Engineer: An aspartate sits in a loop at an otherwise helical site on our target, a phage metallopeptidase domain-containing protein from Paenibacillaceae.

The target sequence is: MNRRTAKHILDELVERSGSTVSVTMRSRFPGGRNVGGKYSLDSHSITMYLSEIRKQAADIFGSQELEEDVLRIVFAHELGHAEDPLLVELSDRLYASEQEQERKRIALRIEENAWDYARALIPEVDPGMVETMIYFSLRAYRESIAEEIA

The starting minibinder, 80 residues long, is: NLNNEGKTPSQRERDQAEFERLMKQMEELIKEMKKEGVKEEDLEQFRHMLKVIRQSKYGLLLARQFHKFLKNYLEDFKAQ

The predicted pose of the binder on its target:
Amino acid sequence: MNRRTAKHILDELVERSGSTVSVTMRSRFPGGRNVGGKYSLDSHSITMYLSEIRKQAADIFGSQELEEDVLRIVFAHELGHAEDPLLVELSDRLYASEQEQERKRIALRIEENAWDYARALIPEVDPGMVETMIYFSLRAYRESIAEEIA
Amino acid sequence: NLNNEGKTPSQRERDQAEFERLMKQMEELIKEMKKEGVKEEDLEQFRHMLKVIRQSKYGLLLARQFHKFLKNYLEDFKAQ
Repeated sequence: MNRRTAKHILDELVERSGSTVSVTMRSRFPGGRNVGGKYSLDSHSITMYLSEIRKQAADIFGSQELEEDVLRIVFAHELGHAEDPLLVELSDRLYASEQEQERKRIALRIEENAWDYARALIPEVDPGMVETMIYFSLRAYRESIAEEIA
Repeated sequence: NLNNEGKTPSQRERDQAEFERLMKQMEELIKEMKKEGVKEEDLEQFRHMLKVIRQSKYGLLLARQFHKFLKNYLEDFKAQ
């Protein structure tokens, strides 16, 4: 992805959100997971992994040509974390809990909050793309919870 | 297909036919999942995604990917 275009997209969304978050762009996420973006609570920063965004566009939508909208969707999600007034409380409860099922439900709630924010932030992005990404993002959390109940 | 940029009229017709075929196949897959015992909560999520795909300007791309997903989901469910 062109870094100049990516920077313009990220800068516009930061301004739209009113966030004070600092933003860094990288190519790849270290490790074996396809992480397109990451919010750090401790540093109040978002890192975006542009090669992972392009890969997600290909893997999820079968088209790298949608990568700019995938960037918007993933970044809006990370801004949702940065702007979630409940994140500190939920994170504290998550790390304090000794019950794995409770930790999973809190993690799911944190993700749901961020996606609720993202939906509102980027109304110009095709809802089909947004809802597809939300479905696959949350599926793993929901399946993890369901497996413990069984 | 709502996104027709760069396509000939013949290609638009083929893409629309493929879209309608995929949507019908996904509806049939959801009906089969119900008969196989997939939870109604999961079926409602799939039905919601079909509604979203029908309204999307990227409907054909989404239908291709979600059809593949639903086929694999049903196969994995039946193998358990």

How do they meet?

Analyst: Every structure and binding effect here is computed, not measured. That aspartate, Asp126, meets the loop between the binder's second and third helices. Those helices lie against the target's Gly128 to Arg139 stretch, and the third also reaches its Ile60 and Phe61.

Engineer: Each trial is compared with the parent, the best design so far. What does Gln45Val+Tyr58Ser do?

Analyst: It is predicted to be very harmful. In the parent, Gln45 on helix 2 rests against target Tyr135, and Tyr58 in the loop covers target Leu66, Asp126 and Met129. The variant cannot be placed reliably. Losing the ring may matter, but neither substitution is isolated.

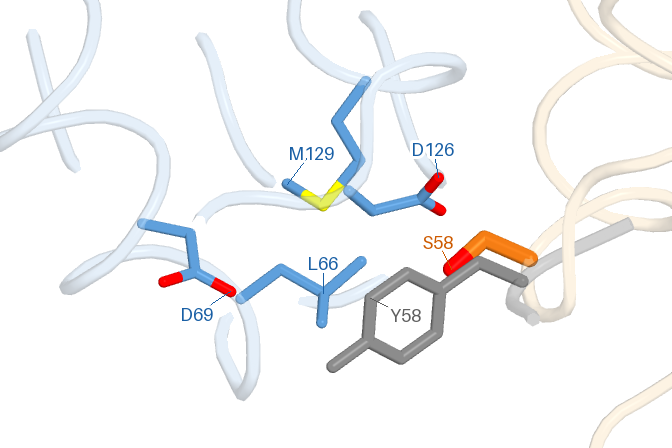
Tyr58Ser near target Leu66, Asp126 and Met129, with the old side chain gray, the new one orange and target residues blue. Throughout, dashed lines are the polar contacts of just the one model drawn; some don't hold up in repeat predictions, and the text doesn't count them.

Engineer: And Lys57Pro, in that loop?

Analyst: It underperforms badly in silico, with no dependable binding pose. Lys57 hydrogen-bonds to target Asp126 through its backbone. Proline lacks an amide hydrogen and restricts backbone shape, so it probably disrupts that bond.

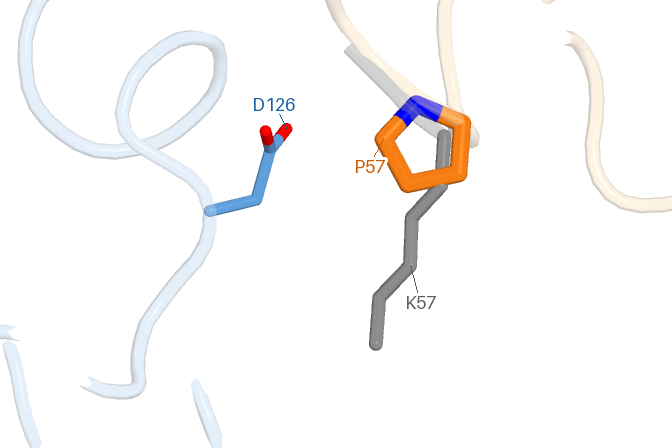
Lys57Pro beside target Asp126.

Engineer: What about Met49Gln, on helix 2?

Analyst: It is expected to be a weaker binder. Methionine lies against target Glu131 and Thr132, whereas glutamine offers a hydrogen bond to Thr132. That bond apparently fails to repay the lost nonpolar contact.

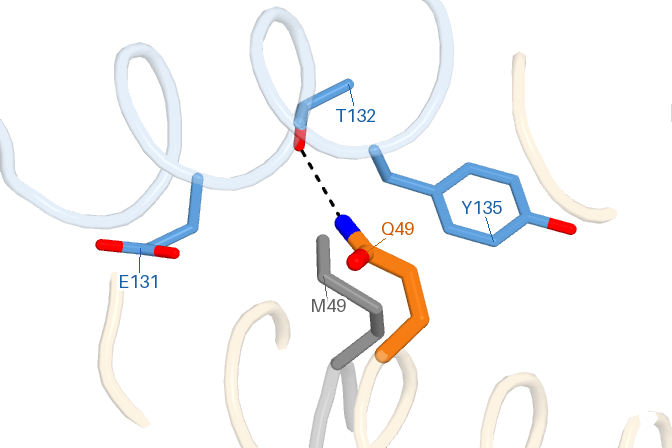
Met49Gln with target Glu131, Thr132 and Tyr135.

Engineer: How does Ser56Asp fare?

Analyst: It is predicted to be strongly deleterious. The loop serine hydrogen-bonds to target Asp126, and the variant finds no convincing placement. Aspartate is larger and would bring two negative charges together, either of which could be responsible.

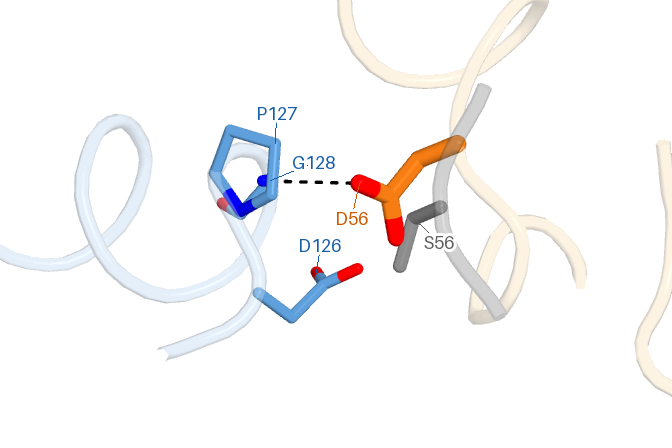
Ser56Asp near target Asp126, Pro127 and Gly128.

Engineer: And Val52Ile+Leu61Ile?

Analyst: The pair is predicted to be neutral and is not kept. Binder position 52, on helix 2, still meets target Gly128 and Glu131. On helix 3, binder Leu61 only grazes target Phe61, Ser63 and Leu66, while isoleucine settles against Phe61. Both substitutions preserve nonpolar character.

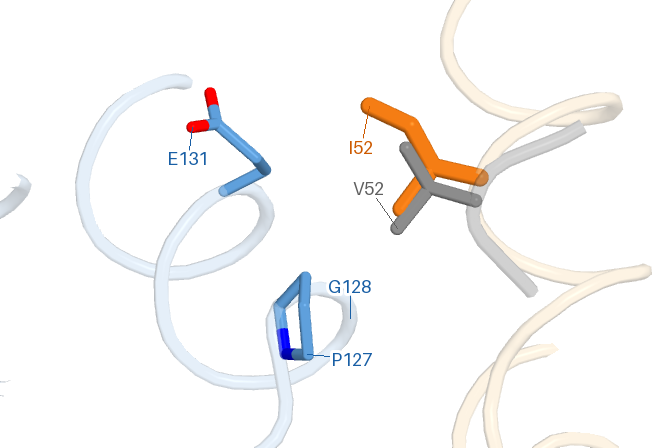
Val52Ile with target Pro127, Gly128 and Glu131.

Engineer: What of Ile30Val, on helix 1?

Analyst: It is expected neither to help nor to hurt. Neither side chain keeps contact with the target, and the parent stays.

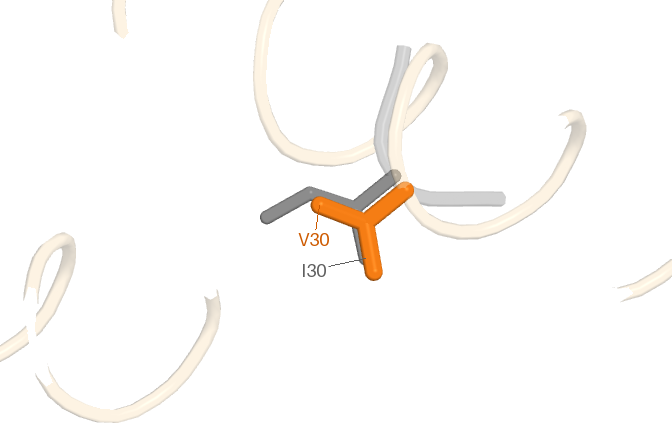
Ile30Val, with no target residue close enough to draw.

Engineer: What happens with Ser56Lys?

Analyst: A much weaker binder is expected, with no reliable pose. A positive charge might seem to suit target Asp126, yet both charges fare badly here. I infer that serine's small size and hydrogen-bond geometry are what fit.

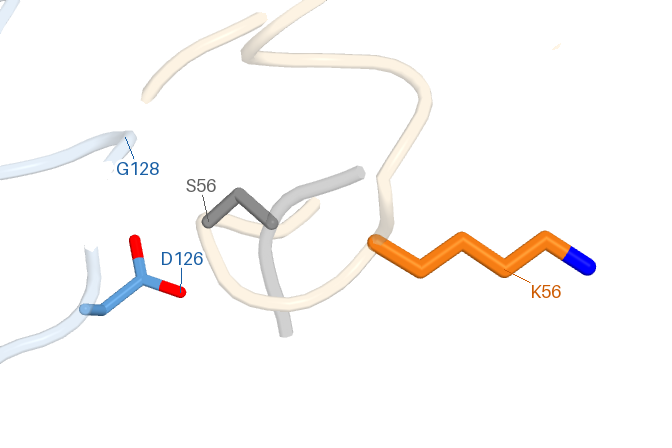
Ser56Lys laid onto the earlier design's pose, near target Asp126 and Gly128.

Engineer: And His48Lys, on helix 2?

Analyst: It is predicted to be harmless, but is not adopted. Histidine brushes target Glu131, while lysine approaches the like-charged target Arg119, and binder Gln45 loses its contact with target Tyr135. Neither apparent drawback shows in the outcome.

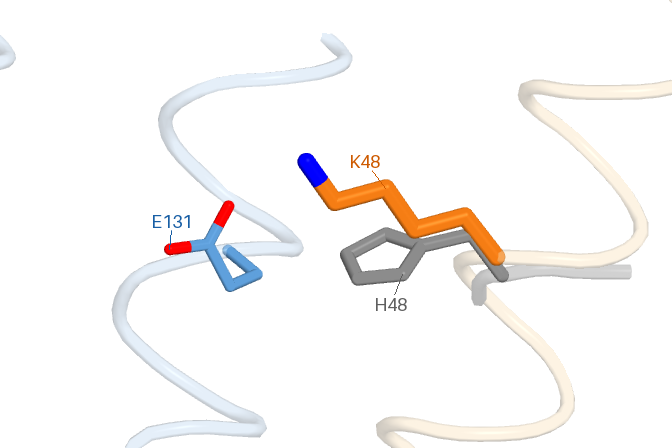
His48Lys beside target Glu131.

Engineer: What does Met49Leu do?

Analyst: It outperforms the parent in silico and replaces it. Leucine keeps the contact with target Glu131 and exchanges Thr132 for Tyr135. Together with the glutamine result, this suggests a preference for nonpolar bulk, with branched leucine perhaps fitting the aromatic ring better.

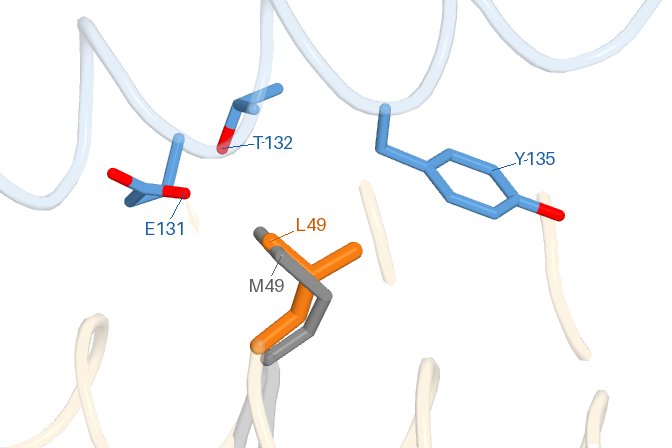
Met49Leu with target Glu131, Thr132 and Tyr135.

Engineer: On that parent, how about Ser56Lys+Gln65Tyr?

Analyst: This is expected to hurt greatly. The parent's Ser56 bonds to target Asp126, and its Gln65, on helix 3, touches target Phe61. The variant has no trustworthy placement. Ser56Lys was already damaging alone, so we learn little about the tyrosine.

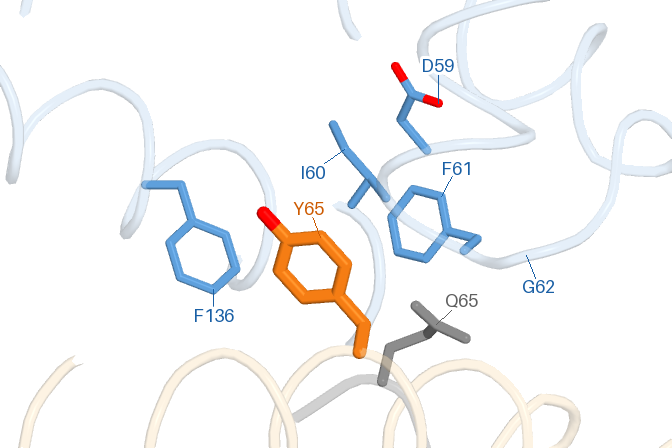
Gln65Tyr near target Ile60, Phe61 and Phe136.

Engineer: And Lys51Ala?

Analyst: The prediction is neutral, so lysine stays. This helix 2 position makes no lasting target contact with either side chain.

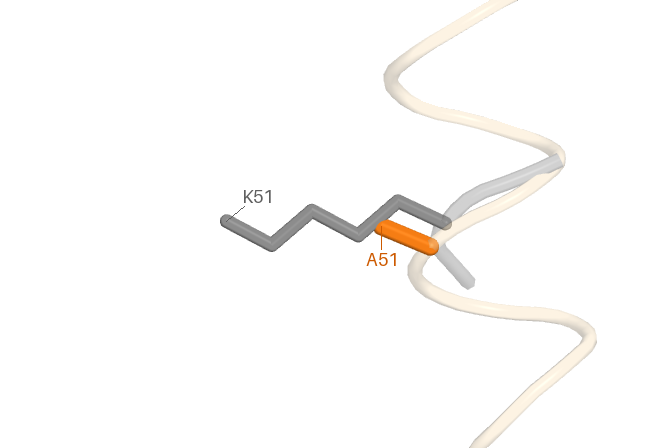
Lys51Ala, with no target residue near enough to show.

Engineer: How about Leu61Ser?

Analyst: It underperforms in silico. In this parent, binder Leu61 leans on target Leu66, whereas serine only skims target Phe61. Binder Leu62 gains contact with target Thr132, but that seemingly cannot offset the lost hydrophobic surface.

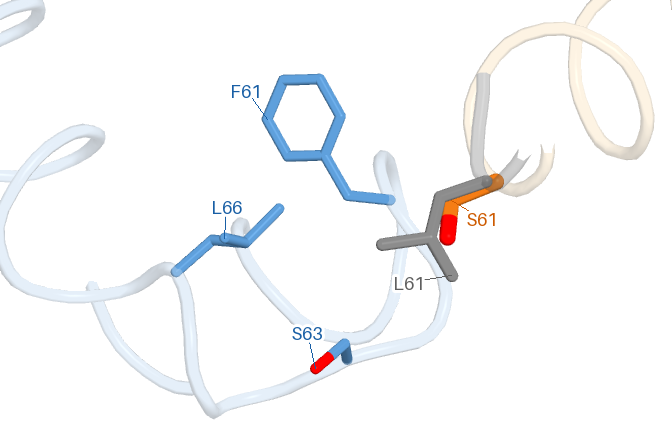
Leu61Ser among target Phe61, Ser63 and Leu66.

Engineer: What about Phe46Met, on helix 2?

Analyst: It is predicted to be beneficial and is carried forward. Both side chains contact target Tyr135, but their neighbors shift. Binder Gln45 now touches and hydrogen-bonds to target Arg142, Leu49 adds target Thr132, and Val52 loses target Gly128. Flexible methionine may let the helix seat more comfortably.

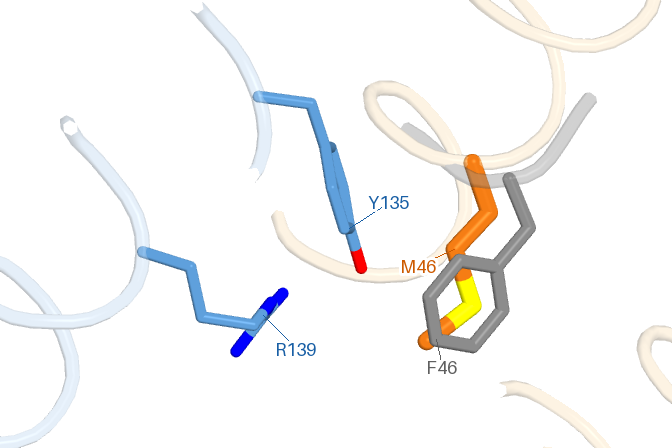
Phe46Met near target Tyr135 and Arg139.

Engineer: And Tyr58Phe?

Analyst: It matches the parent in silico, and tyrosine stays. Either ring covers target Leu66, Asp126 and Met129, which suggests that the hydroxyl is dispensable.

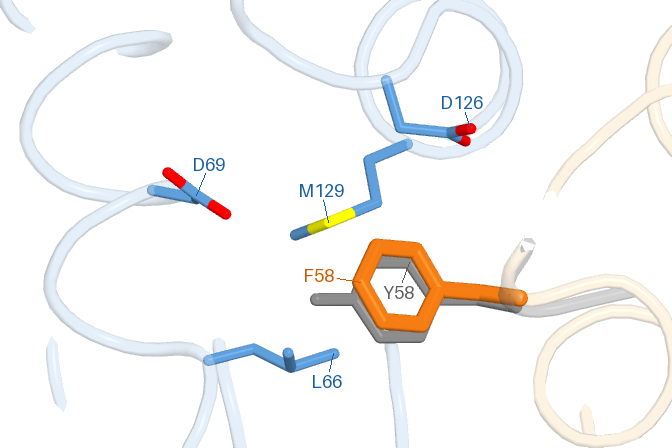
Tyr58Phe with target Leu66, Asp126 and Met129.

Engineer: What comes of Gln45Asn+Val52Ala?

Analyst: The variant is expected to be a stronger binder and becomes the parent. Asn45 keeps target Tyr135 but gives up Arg142, hydrogen bond included. Ala52 keeps target Glu131 and loses the contact valine has with Pro127. Meanwhile, binder His48 now rests against target Glu131 and hydrogen-bonds to it. Shorter side chains may let helix 2 approach more closely, though neither substitution can be credited alone.

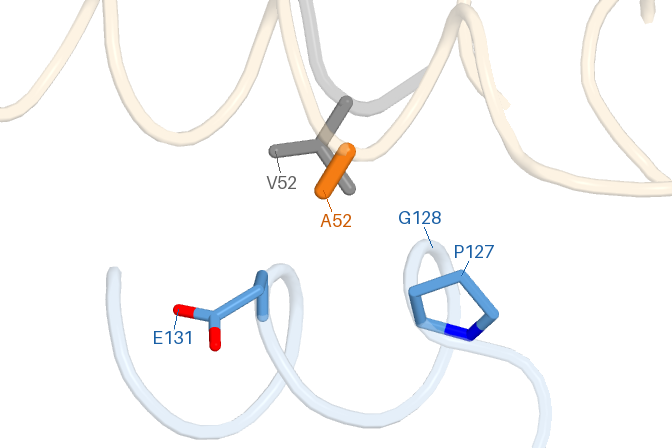
Val52Ala near target Pro127, Gly128 and Glu131.

Engineer: And Gln55Tyr, at the end of helix 2?

Analyst: It is predicted to be neutral and is left out. Both residues merely graze target Pro127, so the ring appears to find little to cover.

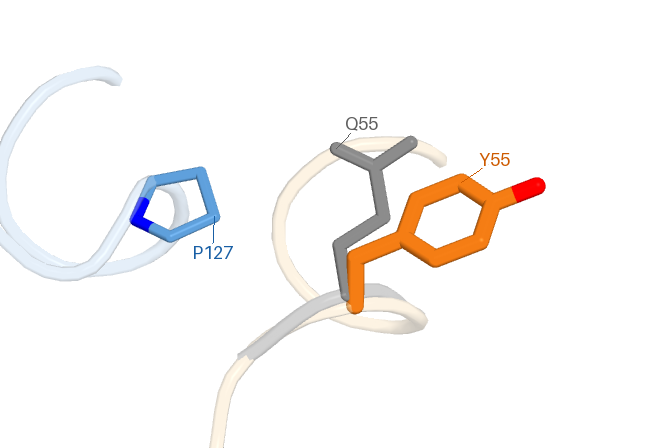
Gln55Tyr beside target Pro127.

Engineer: How does Phe69Tyr fare, on helix 3?

Analyst: Binding is expected to be about the same, so phenylalanine remains. Tyrosine retains the contacts with target Tyr135, Phe136 and Arg139, and adds hydrogen bonds to Tyr135 and Arg139. These may only repay the cost of taking its hydroxyl out of water.

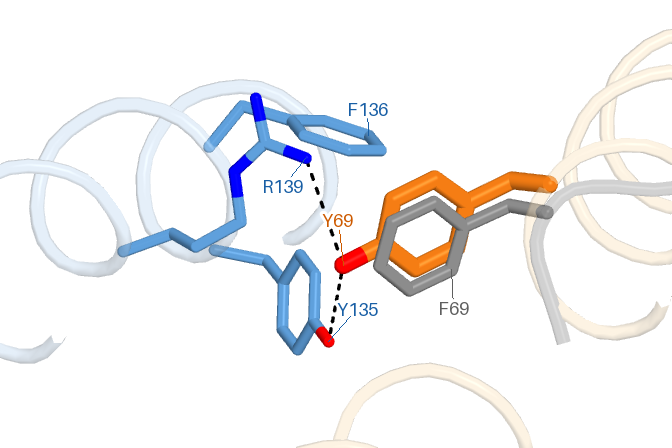
Phe69Tyr with target Tyr135, Phe136 and Arg139.

Engineer: What about Gln55Arg?

Analyst: It is predicted to be harmless, with no gain, and is not kept. Arginine makes fuller contact with target Pro127 than glutamine does, but that contact seems to count for little.

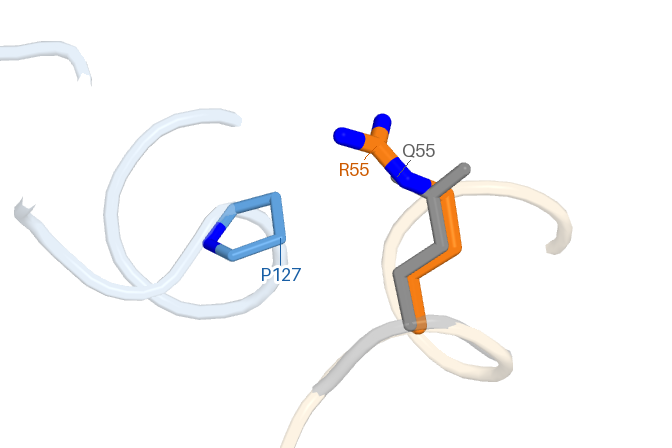
Gln55Arg beside target Pro127.

Engineer: And Leu49Ala+Phe66Tyr?

Analyst: The pair underperforms severely in silico and cannot be positioned with confidence. The parent's Leu49 contacts target Glu131, Thr132 and Tyr135, while its Phe66, on helix 3, meets target Tyr135 and Phe136. Alanine could leave a cavity and tyrosine could bury a hydroxyl, but their effects cannot be separated.

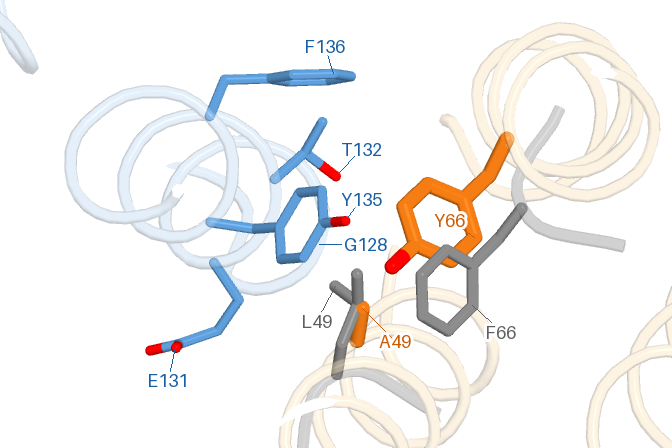
Leu49Ala+Phe66Tyr with target Gly128, Glu131, Thr132, Tyr135 and Phe136.

Engineer: Which design is best overall?

Analyst: The one carrying Gln45Asn+Phe46Met+Met49Leu+Val52Ala. It far outperforms the start in silico, and its interface is predicted with confidence.

Its sequence is: NLNNEGKTPSQRERDQAEFERLMKQMEELIKEMKKEGVKEEDLENMRHLLKAIRQSKYGLLLARQFHKFLKNYLEDFKAQ

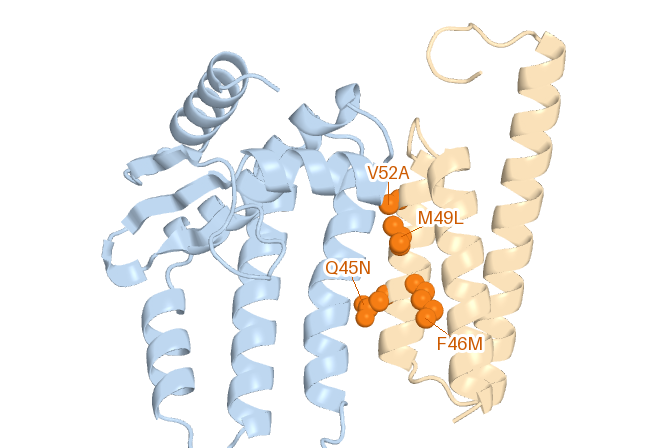
The whole final complex, with the target pale blue, the binder pale orange and side chains that differ from the start as orange spheres.

Engineer: So what does this target want from a binder?

Analyst: At target Asp126, the predictions favor a binder loop with serine at 56, a backbone able to hydrogen-bond at 57, and probably an aromatic ring at 58, where tyrosine and phenylalanine both serve.

Along the target helix bearing Glu131 and Tyr135, they favor nonpolar leucine at binder position 49 and methionine at 46. They also favor the short pair Asn45 and Ala52, alongside which His48 bonds to target Glu131. Binder Phe66 and Phe69 cover target Tyr135 and Phe136, while Leu61 and Leu62 supply nonpolar contact with target Phe61.

The predictions disfavor either charge at binder position 56, proline at 57, polar replacements at 49 or 61, and the pairs Gln45Val+Tyr58Ser and Leu49Ala+Phe66Tyr. Positions 30, 51 and 55 tolerate the substitutions tried without gain. Here an added hydrogen bond does not by itself bring stronger predicted binding, and a close nonpolar fit beside an intact loop appears to matter more.